Swaps in an antibody Fv against a Herpetosiphon DUF427 domain-containing protein

Target, the DUF427 domain-containing protein from Herpetosiphon: MLREISIKAKHDNATLAKGIETQSVFRLEGNWYFDQAAVDMHNLRVTERTYVCPHKGTCFWIDLVTDAGVVADVGWVYTIVKPNYEHIKDKIAFYGGNRHATAEA

Starting Fv, with each chain numbered sequentially: VH: EVQLQQSGAELVRAGSSVKMSCKASGYTSSITYINWVKQRPGQGLEWIGYINTETGNAKYNEKFKGKTTLTVDKSSSTAYMQLRSLTSEDSAVYFCAREESLFPWGTFDYWGQGTTLTVSS VL: DIQMTQTTSSLSASLGDRVTISCRASQDIYNYLNWYQQKPDGTVSLLIYYASKLQSGVPSRFSGSGSGTDYSLTISNLEQEDIATYFCQQALRHPYTFGGGTKLEIK

Co-folded model of the target and the binder:
Amino acid sequence: MLREISIKAKHDNATLAKGIETQSVFRLEGNWYFDQAAVDMHNLRVTERTYVCPHKGTCFWIDLVTDAGVVADVGWVYTIVKPNYEHIKDKIAFYGGNRHATAEA
Amino acid sequence: EVQLQQSGAELVRAGSSVKMSCKASGYTSSITYINWVKQRPGQGLEWIGYINTETGNAKYNEKFKGKTTLTVDKSSSTAYMQLRSLTSEDSAVYFCAREESLFPWGTFDYWGQGTTLTVSS
Amino acid sequence: DIQMTQTTSSLSASLGDRVTISCRASQDIYNYLNWYQQKPDGTVSLLIYYASKLQSGVPSRFSGSGSGTDYSLTISNLEQEDIATYFCQQALRHPYTFGGGTKLEIK
Repeated sequence: MLREISIKAKHDNATLAKGIETQSVFRLEGNWYFDQAAVDMHNLRVTERTYVCPHKGTCFWIDLVTDAGVVADVGWVYTIVKPNYEHIKDKIAFYGGNRHATAEA
Repeated sequence: EVQLQQSGAELVRAGSSVKMSCKASGYTSSITYINWVKQRPGQGLEWIGYINTETGNAKYNEKFKGKTTLTVDKSSSTAYMQLRSLTSEDSAVYFCAREESLFPWGTFDYWGQGTTLTVSS
Repeated sequence: DIQMTQTTSSLSASLGDRVTISCRASQDIYNYLNWYQQKPDGTVSLLIYYASKLQSGVPSRFSGSGSGTDYSLTISNLEQEDIATYFCQQALRHPYTFGGGTKLEIK
């Protein structure tokens, strides 16, 4: 059976993303990269803040909107990728495991 | 160039339903959201909801949940809005507008020309 | 829901003037604020996104500013084609909400 991966917002336990591993989500370096269709972007905001990874390319940080305010840098999206990383381009990424604002389920 | 072509003006009786369309062409990305906006004279603009054109999933402004149904025909790149149980309060111009799935989020960068709905009592 | 207020419903100015249109949110919207232009024929187009970013193809005489709850659209060197109604919109959270609009007339 293929594994289902979910990312939950900790403040309200809402599902931010849900996908089937190898179909709509995959793991890279301990983190989860989802097809955009598998992500609920309602409370997520792609920002103009960037990180330049020497290996993968350039990503934009993604914030989470909550009733209490905005939580920074809960995810990211690579829009410019280096060779051998085309498969991550435009995927919505979240940290694996239990984090400050999100949790893998 | 992205273009949103809306169906023509409608004159309908109170109590009936109407379904209007928004045909998209010239897409530059694989995933977009089609938002719907109501404009009554003197009332400004009200967001009705959106539909994800890839998945068919819709989100509604609570004010419009019992009034509206949003659908999409992916093969023809056409989004639809059905309004039911029409009253004079539903007489308005209805716009569809594109929201890009990535940056800039929540921004309606292309608008249809609007569909005028007149509900006769 | 986040309320968006444009207290000036109409405004009259001369060609070449600089005008500023204000928009206030009922809570901090973290610069998730857009400006739209609706021409007299009903055509709506995006001018400014994320409070201050100019949409492609929009003349540089349009600019946006502000933060927190207070935002402004400035039109410098006003032209005849700028006759329109201007709406702000918050994009922080659903439901997306709009200001009541400011109608600009040129005398």

All structures and effects described here came from computational prediction, and none was measured.

In trial 1, the variant with heavy S101Y and light K53T looked like a worse predicted binder than the starting design. Heavy S101 had hydrogen-bonded to target Q36, and light K53 had formed a salt bridge with target E48. The variant could not be placed reliably, so crowding by the tyrosine and loss of the charge pair were only possible explanations.

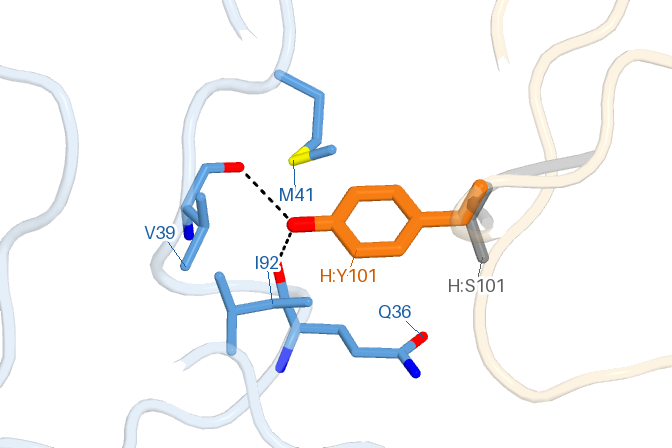
Heavy S101Y near target Q36, V39, M41 and I92, with the old side chain gray, the new one orange and target residues blue. Throughout, dashed lines are the polar contacts of just the one model drawn; only those that persist from model to model count as bonds in the text.

The short version for trial 2, heavy S101I with light H94Y: better predicted binding. Isoleucine traded the serine's hydrogen bond for packing against target Q36 and M41, which suggested room for a nonpolar side chain. Light Y94 lay against target H42, as the histidine had. Heavy I31 gained a backbone hydrogen bond to target Q36, while heavy W105 left target M41. Both swaps entered the working design.

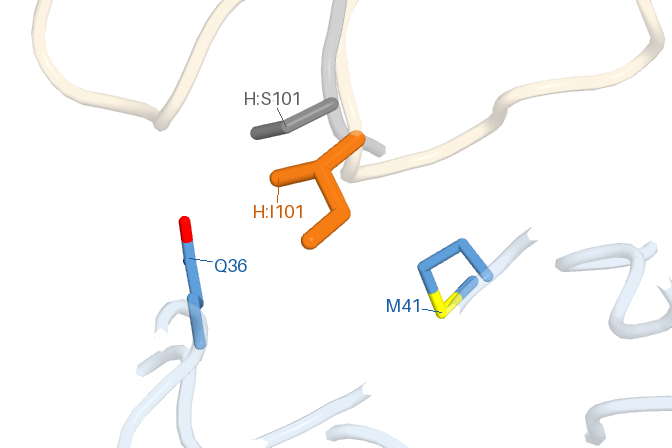
Heavy S101I beside target Q36 and M41.

In terms of predicted binding, light Y32F with light A91S in trial 3 was an improvement. Light F32 stayed against target R45 but lacked the hydroxyl that had bonded to target D63. Light S91 only grazed target R45, where alanine had made a backbone hydrogen bond. New packing of heavy W105 on target M41 and light Y50 on target T47 may have outweighed these losses. Both swaps were kept.

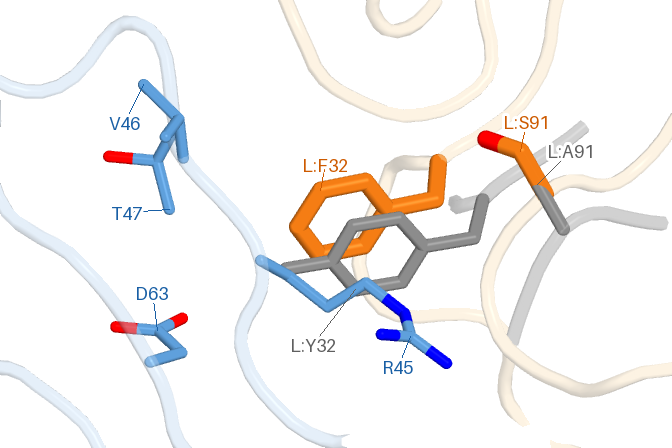
Light Y32F and A91S with target R45, V46, T47 and D63.

For trial 4, the model estimated that heavy W105Y with light F32Y boosted binding. Heavy Y105 preserved the backbone-to-backbone hydrogen bond with target V46, but shifted its packing from target M41 and R45 to the T47 and E48 loop, where it also bonded to the E48 backbone. The restored light Y32 still rested on target R45. Heavy Y33, T55 and P104 gained contacts as light Y50 lost some. A smaller ring at heavy 105 may have suited the loop, though its effect was not isolated. Both swaps were carried forward.

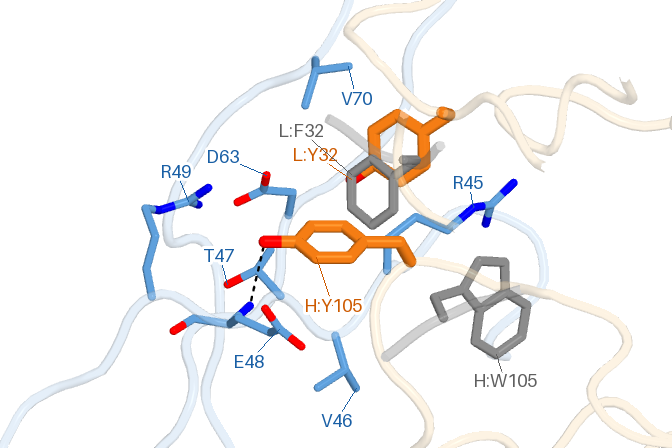
Heavy W105Y and light F32Y with target R45 through R49, D63 and V70.

In trial 5, heavy Y50F with heavy L102R seemed strongly unfavorable to predicted binding. Heavy Y50 had only brushed target D40 and H42, while heavy L102 had packed against target V77 and D90. No dependable structure emerged. Arginine might have paired with the aspartate, but placing a charge beside the valine could have been costly.

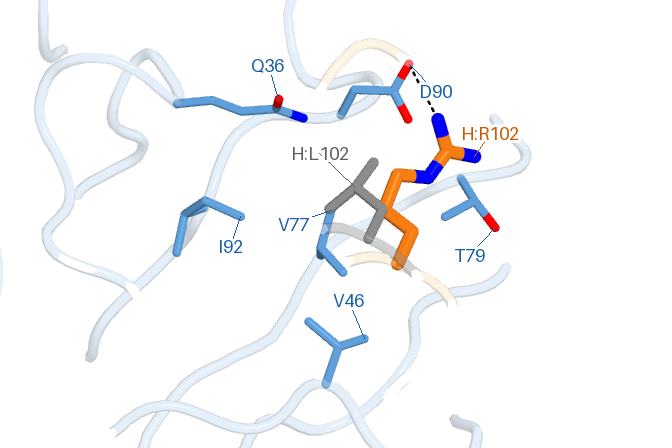
Heavy L102R among target Q36, V77, D90 and I92.

The trial 6 variant, heavy K59A with light R93F, looked like a far worse binder than the working design in the prediction. Alanine gave up faint contact with target D40 and H42. Phenylalanine lay along target V65, T66 and D67 but lost arginine's hydrogen bonds to the T66 and D67 backbone, and heavy Y33 stopped packing on target M41. That stretch of backbone plausibly needed a hydrogen-bond donor, which a phenyl ring could not supply.

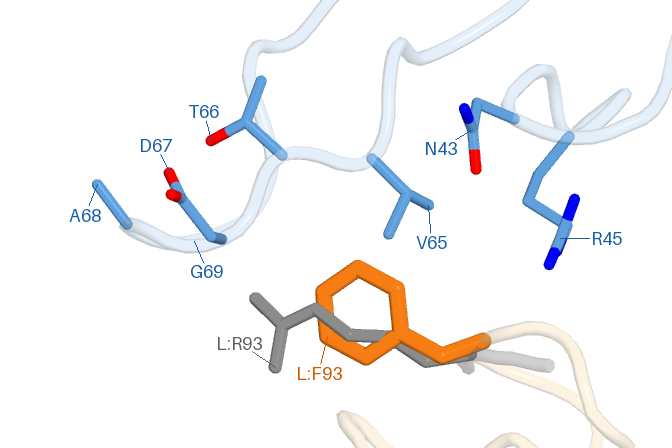
Light R93F alongside target V65, T66 and D67.

The short version for trial 7, heavy P104L with light R93T: binding was expected to be much worse. The proline had sat against target T47 and E48, and the arginine had reached target V65 through D67. The new arrangement was too uncertain to interpret. Losing proline may have loosened heavy CDR3, and threonine may have been too short to replace arginine.

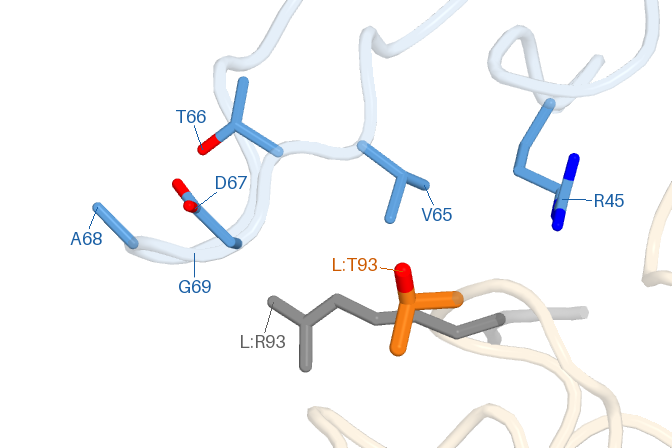
Light R93T near target R45 and V65 through G69.

In terms of computed binding, heavy T107V in trial 8 was an improvement over the working design. Neither residue made lasting contact with the target, so direct contacts did not explain the gain. Elsewhere, heavy Y50 began packing on target H42, and heavy L102 on target Q36. Replacing a hydroxyl with a methyl group may have adjusted how heavy CDR3 sat. The valine joined the working design.

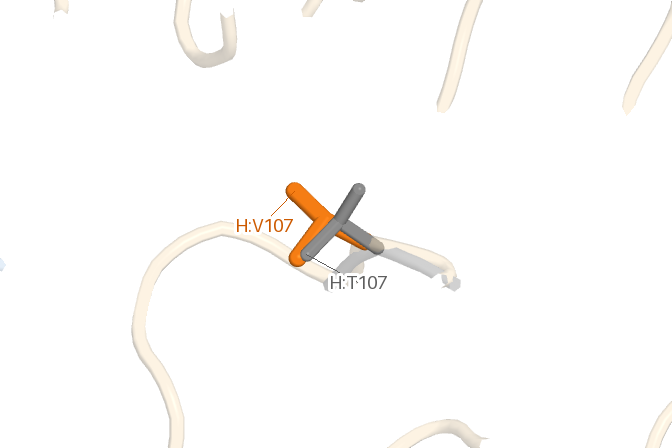
Heavy T107V, with no target residue near enough to draw.

For trial 9, the model estimated that heavy Y33F with heavy I101G sharply diminished binding. Heavy Y33 had packed on target M41 and bonded to its backbone, while heavy I101 had covered target Q36 and M41. The variant had no trustworthy placement, but removing both a hydroxyl and a branched side chain probably stripped support from around that methionine.

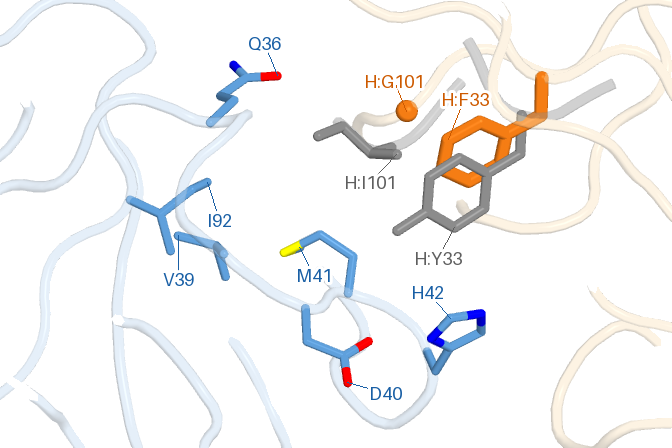
Heavy I101G and Y33F with target Q36, V39 through H42, and I92.

In trial 10, light S91G with light Y94F appeared highly unfavorable to modelled binding. Their own contacts survived: glycine kept the backbone hydrogen bond to target R45, and phenylalanine stayed on target H42. However, heavy Y33 lost its bond to the target M41 backbone, and heavy Y50 lost its bond and packing with target H42. Either deleted hydroxyl may have helped position these heavy-chain residues.

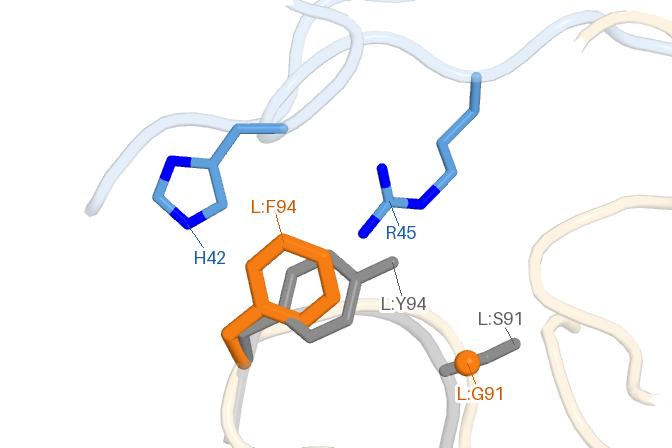
Light Y94F and S91G beside target H42 and R45.

The trial 11 variant, heavy L102I with heavy Y105R, looked like a much poorer predicted binder. Isoleucine retained target Q36, V77 and D90 but no longer reached I92. Arginine abandoned the tyrosine's contacts with target V46, T47 and E48 and settled against target R45, bringing like charges together. Repulsion and lost packing could both have contributed, and heavy P104 also slipped off target T47.

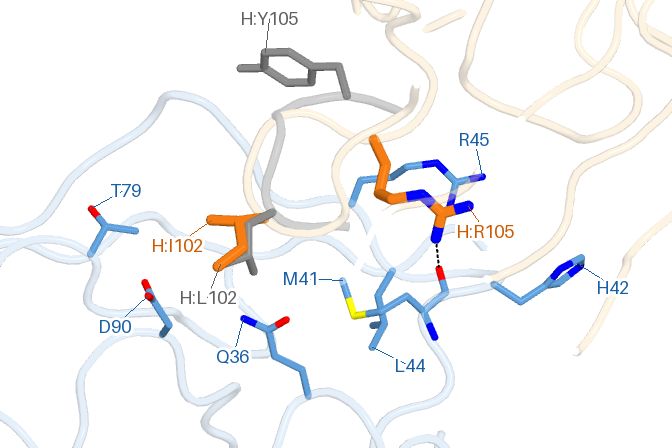
Heavy L102I and Y105R with target Q36, M41, R45 and D90.

The short version for trial 12, light Y49R: binding was predicted to be far weaker. This framework tyrosine had both packed against and hydrogen-bonded to target E48. Arginine formed a salt bridge there instead, while heavy Y33 lost its hold on target M41 and heavy Y50 its packing on target H42. Complementary charge apparently could not make up for the ring's fit and the disturbance across the interface.

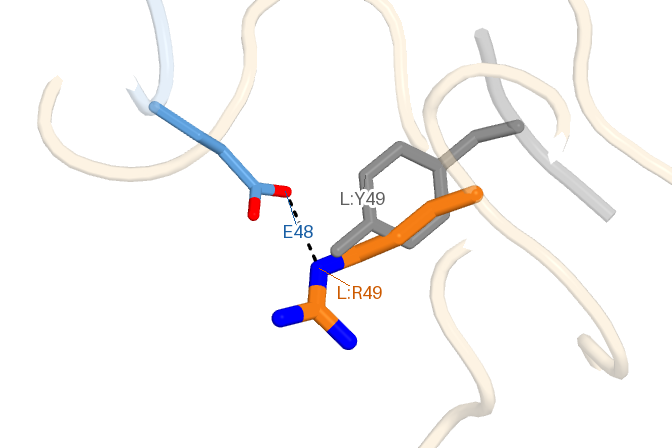
Light Y49R next to target E48.

In terms of expected binding, heavy Y105M in trial 13 was a large step backward. Methionine packed on target M41, forfeiting the tyrosine's hydrogen bonds and packing along target V46 to E48. Heavy Y33 lost its own contacts with target M41, and heavy Y50 its bond to target H42. This single swap suggested that a flexible nonpolar chain could not anchor the target loop as tyrosine had.

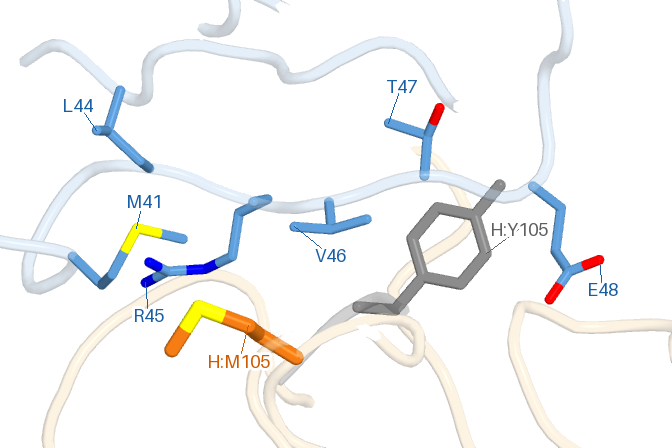
Heavy Y105M with target M41 and L44 through E48.

For trial 14, the model estimated that heavy Y33S greatly diminished binding. Tyrosine had engaged target M41 through packing and a hydrogen bond to its backbone, whereas serine found no stable partner. Heavy I31 also lost contacts with the target helix at Q36 and A37. A hydroxyl was apparently of little use without the ring to carry it to the target.

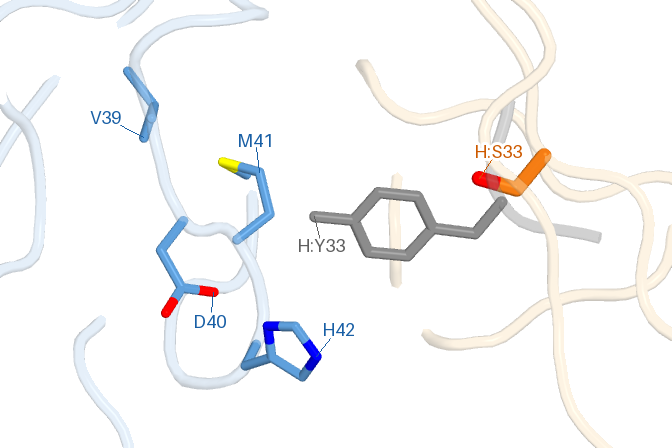
Heavy Y33S near target V39, D40, M41 and H42.

In trial 15, heavy Y105Q with light Y30L seemed very unfavorable to predicted binding. Glutamine bonded to the backbone of target L44 and V46 and leaned on R45, but both it and heavy P104 were now off target T47 and E48. Light L30 kept target V70 and lost G69. Release of the loop fitted the earlier losses of heavy Y105, although the light-chain swap may have shared the blame.

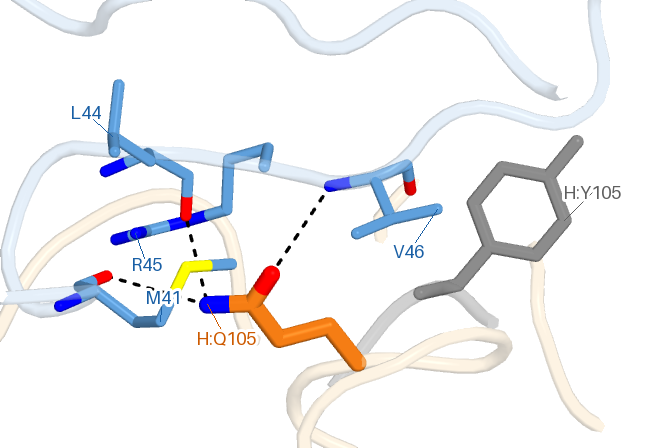
Heavy Y105Q, with the old binder overlaid on the new pose, near target M41, L44, R45 and V46.

The light Y32R variant of trial 16 looked like a worse predicted binder than the working design. Arginine still packed on target R45 and added a hydrogen bond to the target V46 backbone. Meanwhile, heavy I31, Y33 and I101 lost packing on target A37, M41 and Q36, respectively. An uncharged aromatic ring was probably an easier neighbor for the target's arginine than another positive charge.

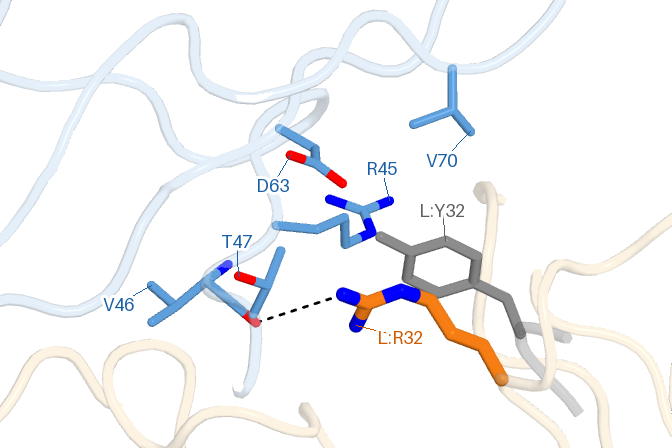
Light Y32R among target R45, V46, T47, D63 and V70.

The short version for trial 17, heavy S29T: about the same predicted binding. Serine and threonine alike only skimmed target Q36 and D90, so the extra methyl group presumably had little to act on. The working design kept its serine.

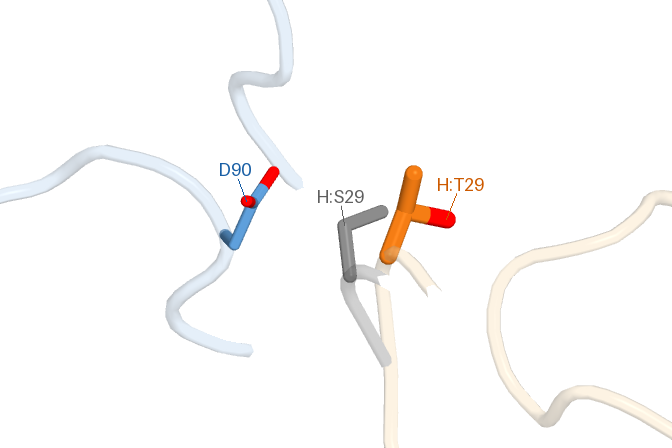
Heavy S29T near target D90.

In terms of modelled binding, heavy I101L with light S91I in trial 18 was a major step backward. Leucine still packed on target Q36 and M41, and light I91 kept the backbone hydrogen bond to target R45. Yet heavy Y105 picked up target M41 and R45, while heavy I31, Y33 and T55 lost contacts. Altered branching or added bulk may have rearranged these neighbors, since the swapped residues' own contacts did not explain the drop.

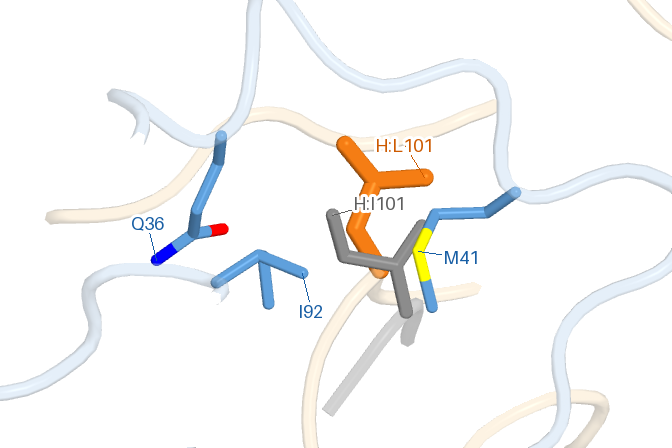
Heavy I101L beside target Q36, M41 and I92.

The best design overall was the one from trial 8, carrying heavy S101I, W105Y and T107V with light A91S and H94Y. Its interface was modelled with confidence, and it was predicted to bind far better than the start.

Final Fv: VH: EVQLQQSGAELVRAGSSVKMSCKASGYTSSITYINWVKQRPGQGLEWIGYINTETGNAKYNEKFKGKTTLTVDKSSSTAYMQLRSLTSEDSAVYFCAREEILFPYGVFDYWGQGTTLTVSS VL: DIQMTQTTSSLSASLGDRVTISCRASQDIYNYLNWYQQKPDGTVSLLIYYASKLQSGVPSRFSGSGSGTDYSLTISNLEQEDIATYFCQQSLRYPYTFGGGTKLEIK

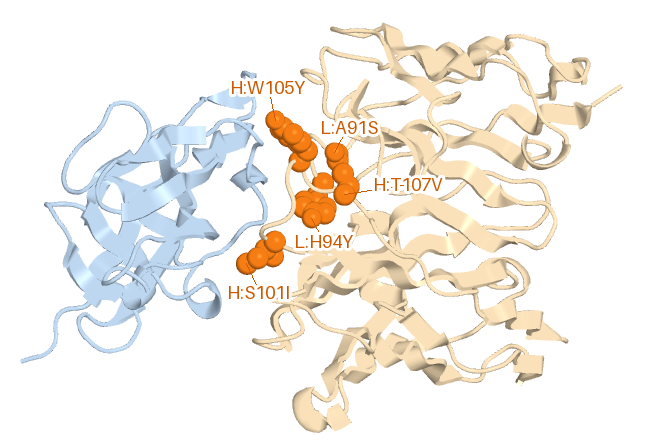
The whole final complex, with the target pale blue, the binder pale orange and side chains that differ from the start as orange spheres.

Taken together, the predictions favored tyrosines that combined packing with hydrogen bonding: heavy Y33 at target M41, heavy Y105 along target V46 to E48, and light Y49 at target E48. Single swaps supported each of these, as well as an aromatic ring at light 32 against target R45 and valine at heavy 107 away from the target.

With less certainty, because the evidence came from paired swaps, they favored nonpolar heavy I101 and L102 around target Q36, M41, V77 and I92, heavy P104 by target T47, and heavy Y50 and light Y94 at target H42. They also preferred a small serine at light 91, lysine at light 53 opposite target E48, and arginine at light 93 to reach the target T66 and D67 backbone. The predictions argued against adding arginine near target R45, shrinking the residues around target M41, and giving up a well-seated tyrosine for a new salt bridge or hydrogen bond.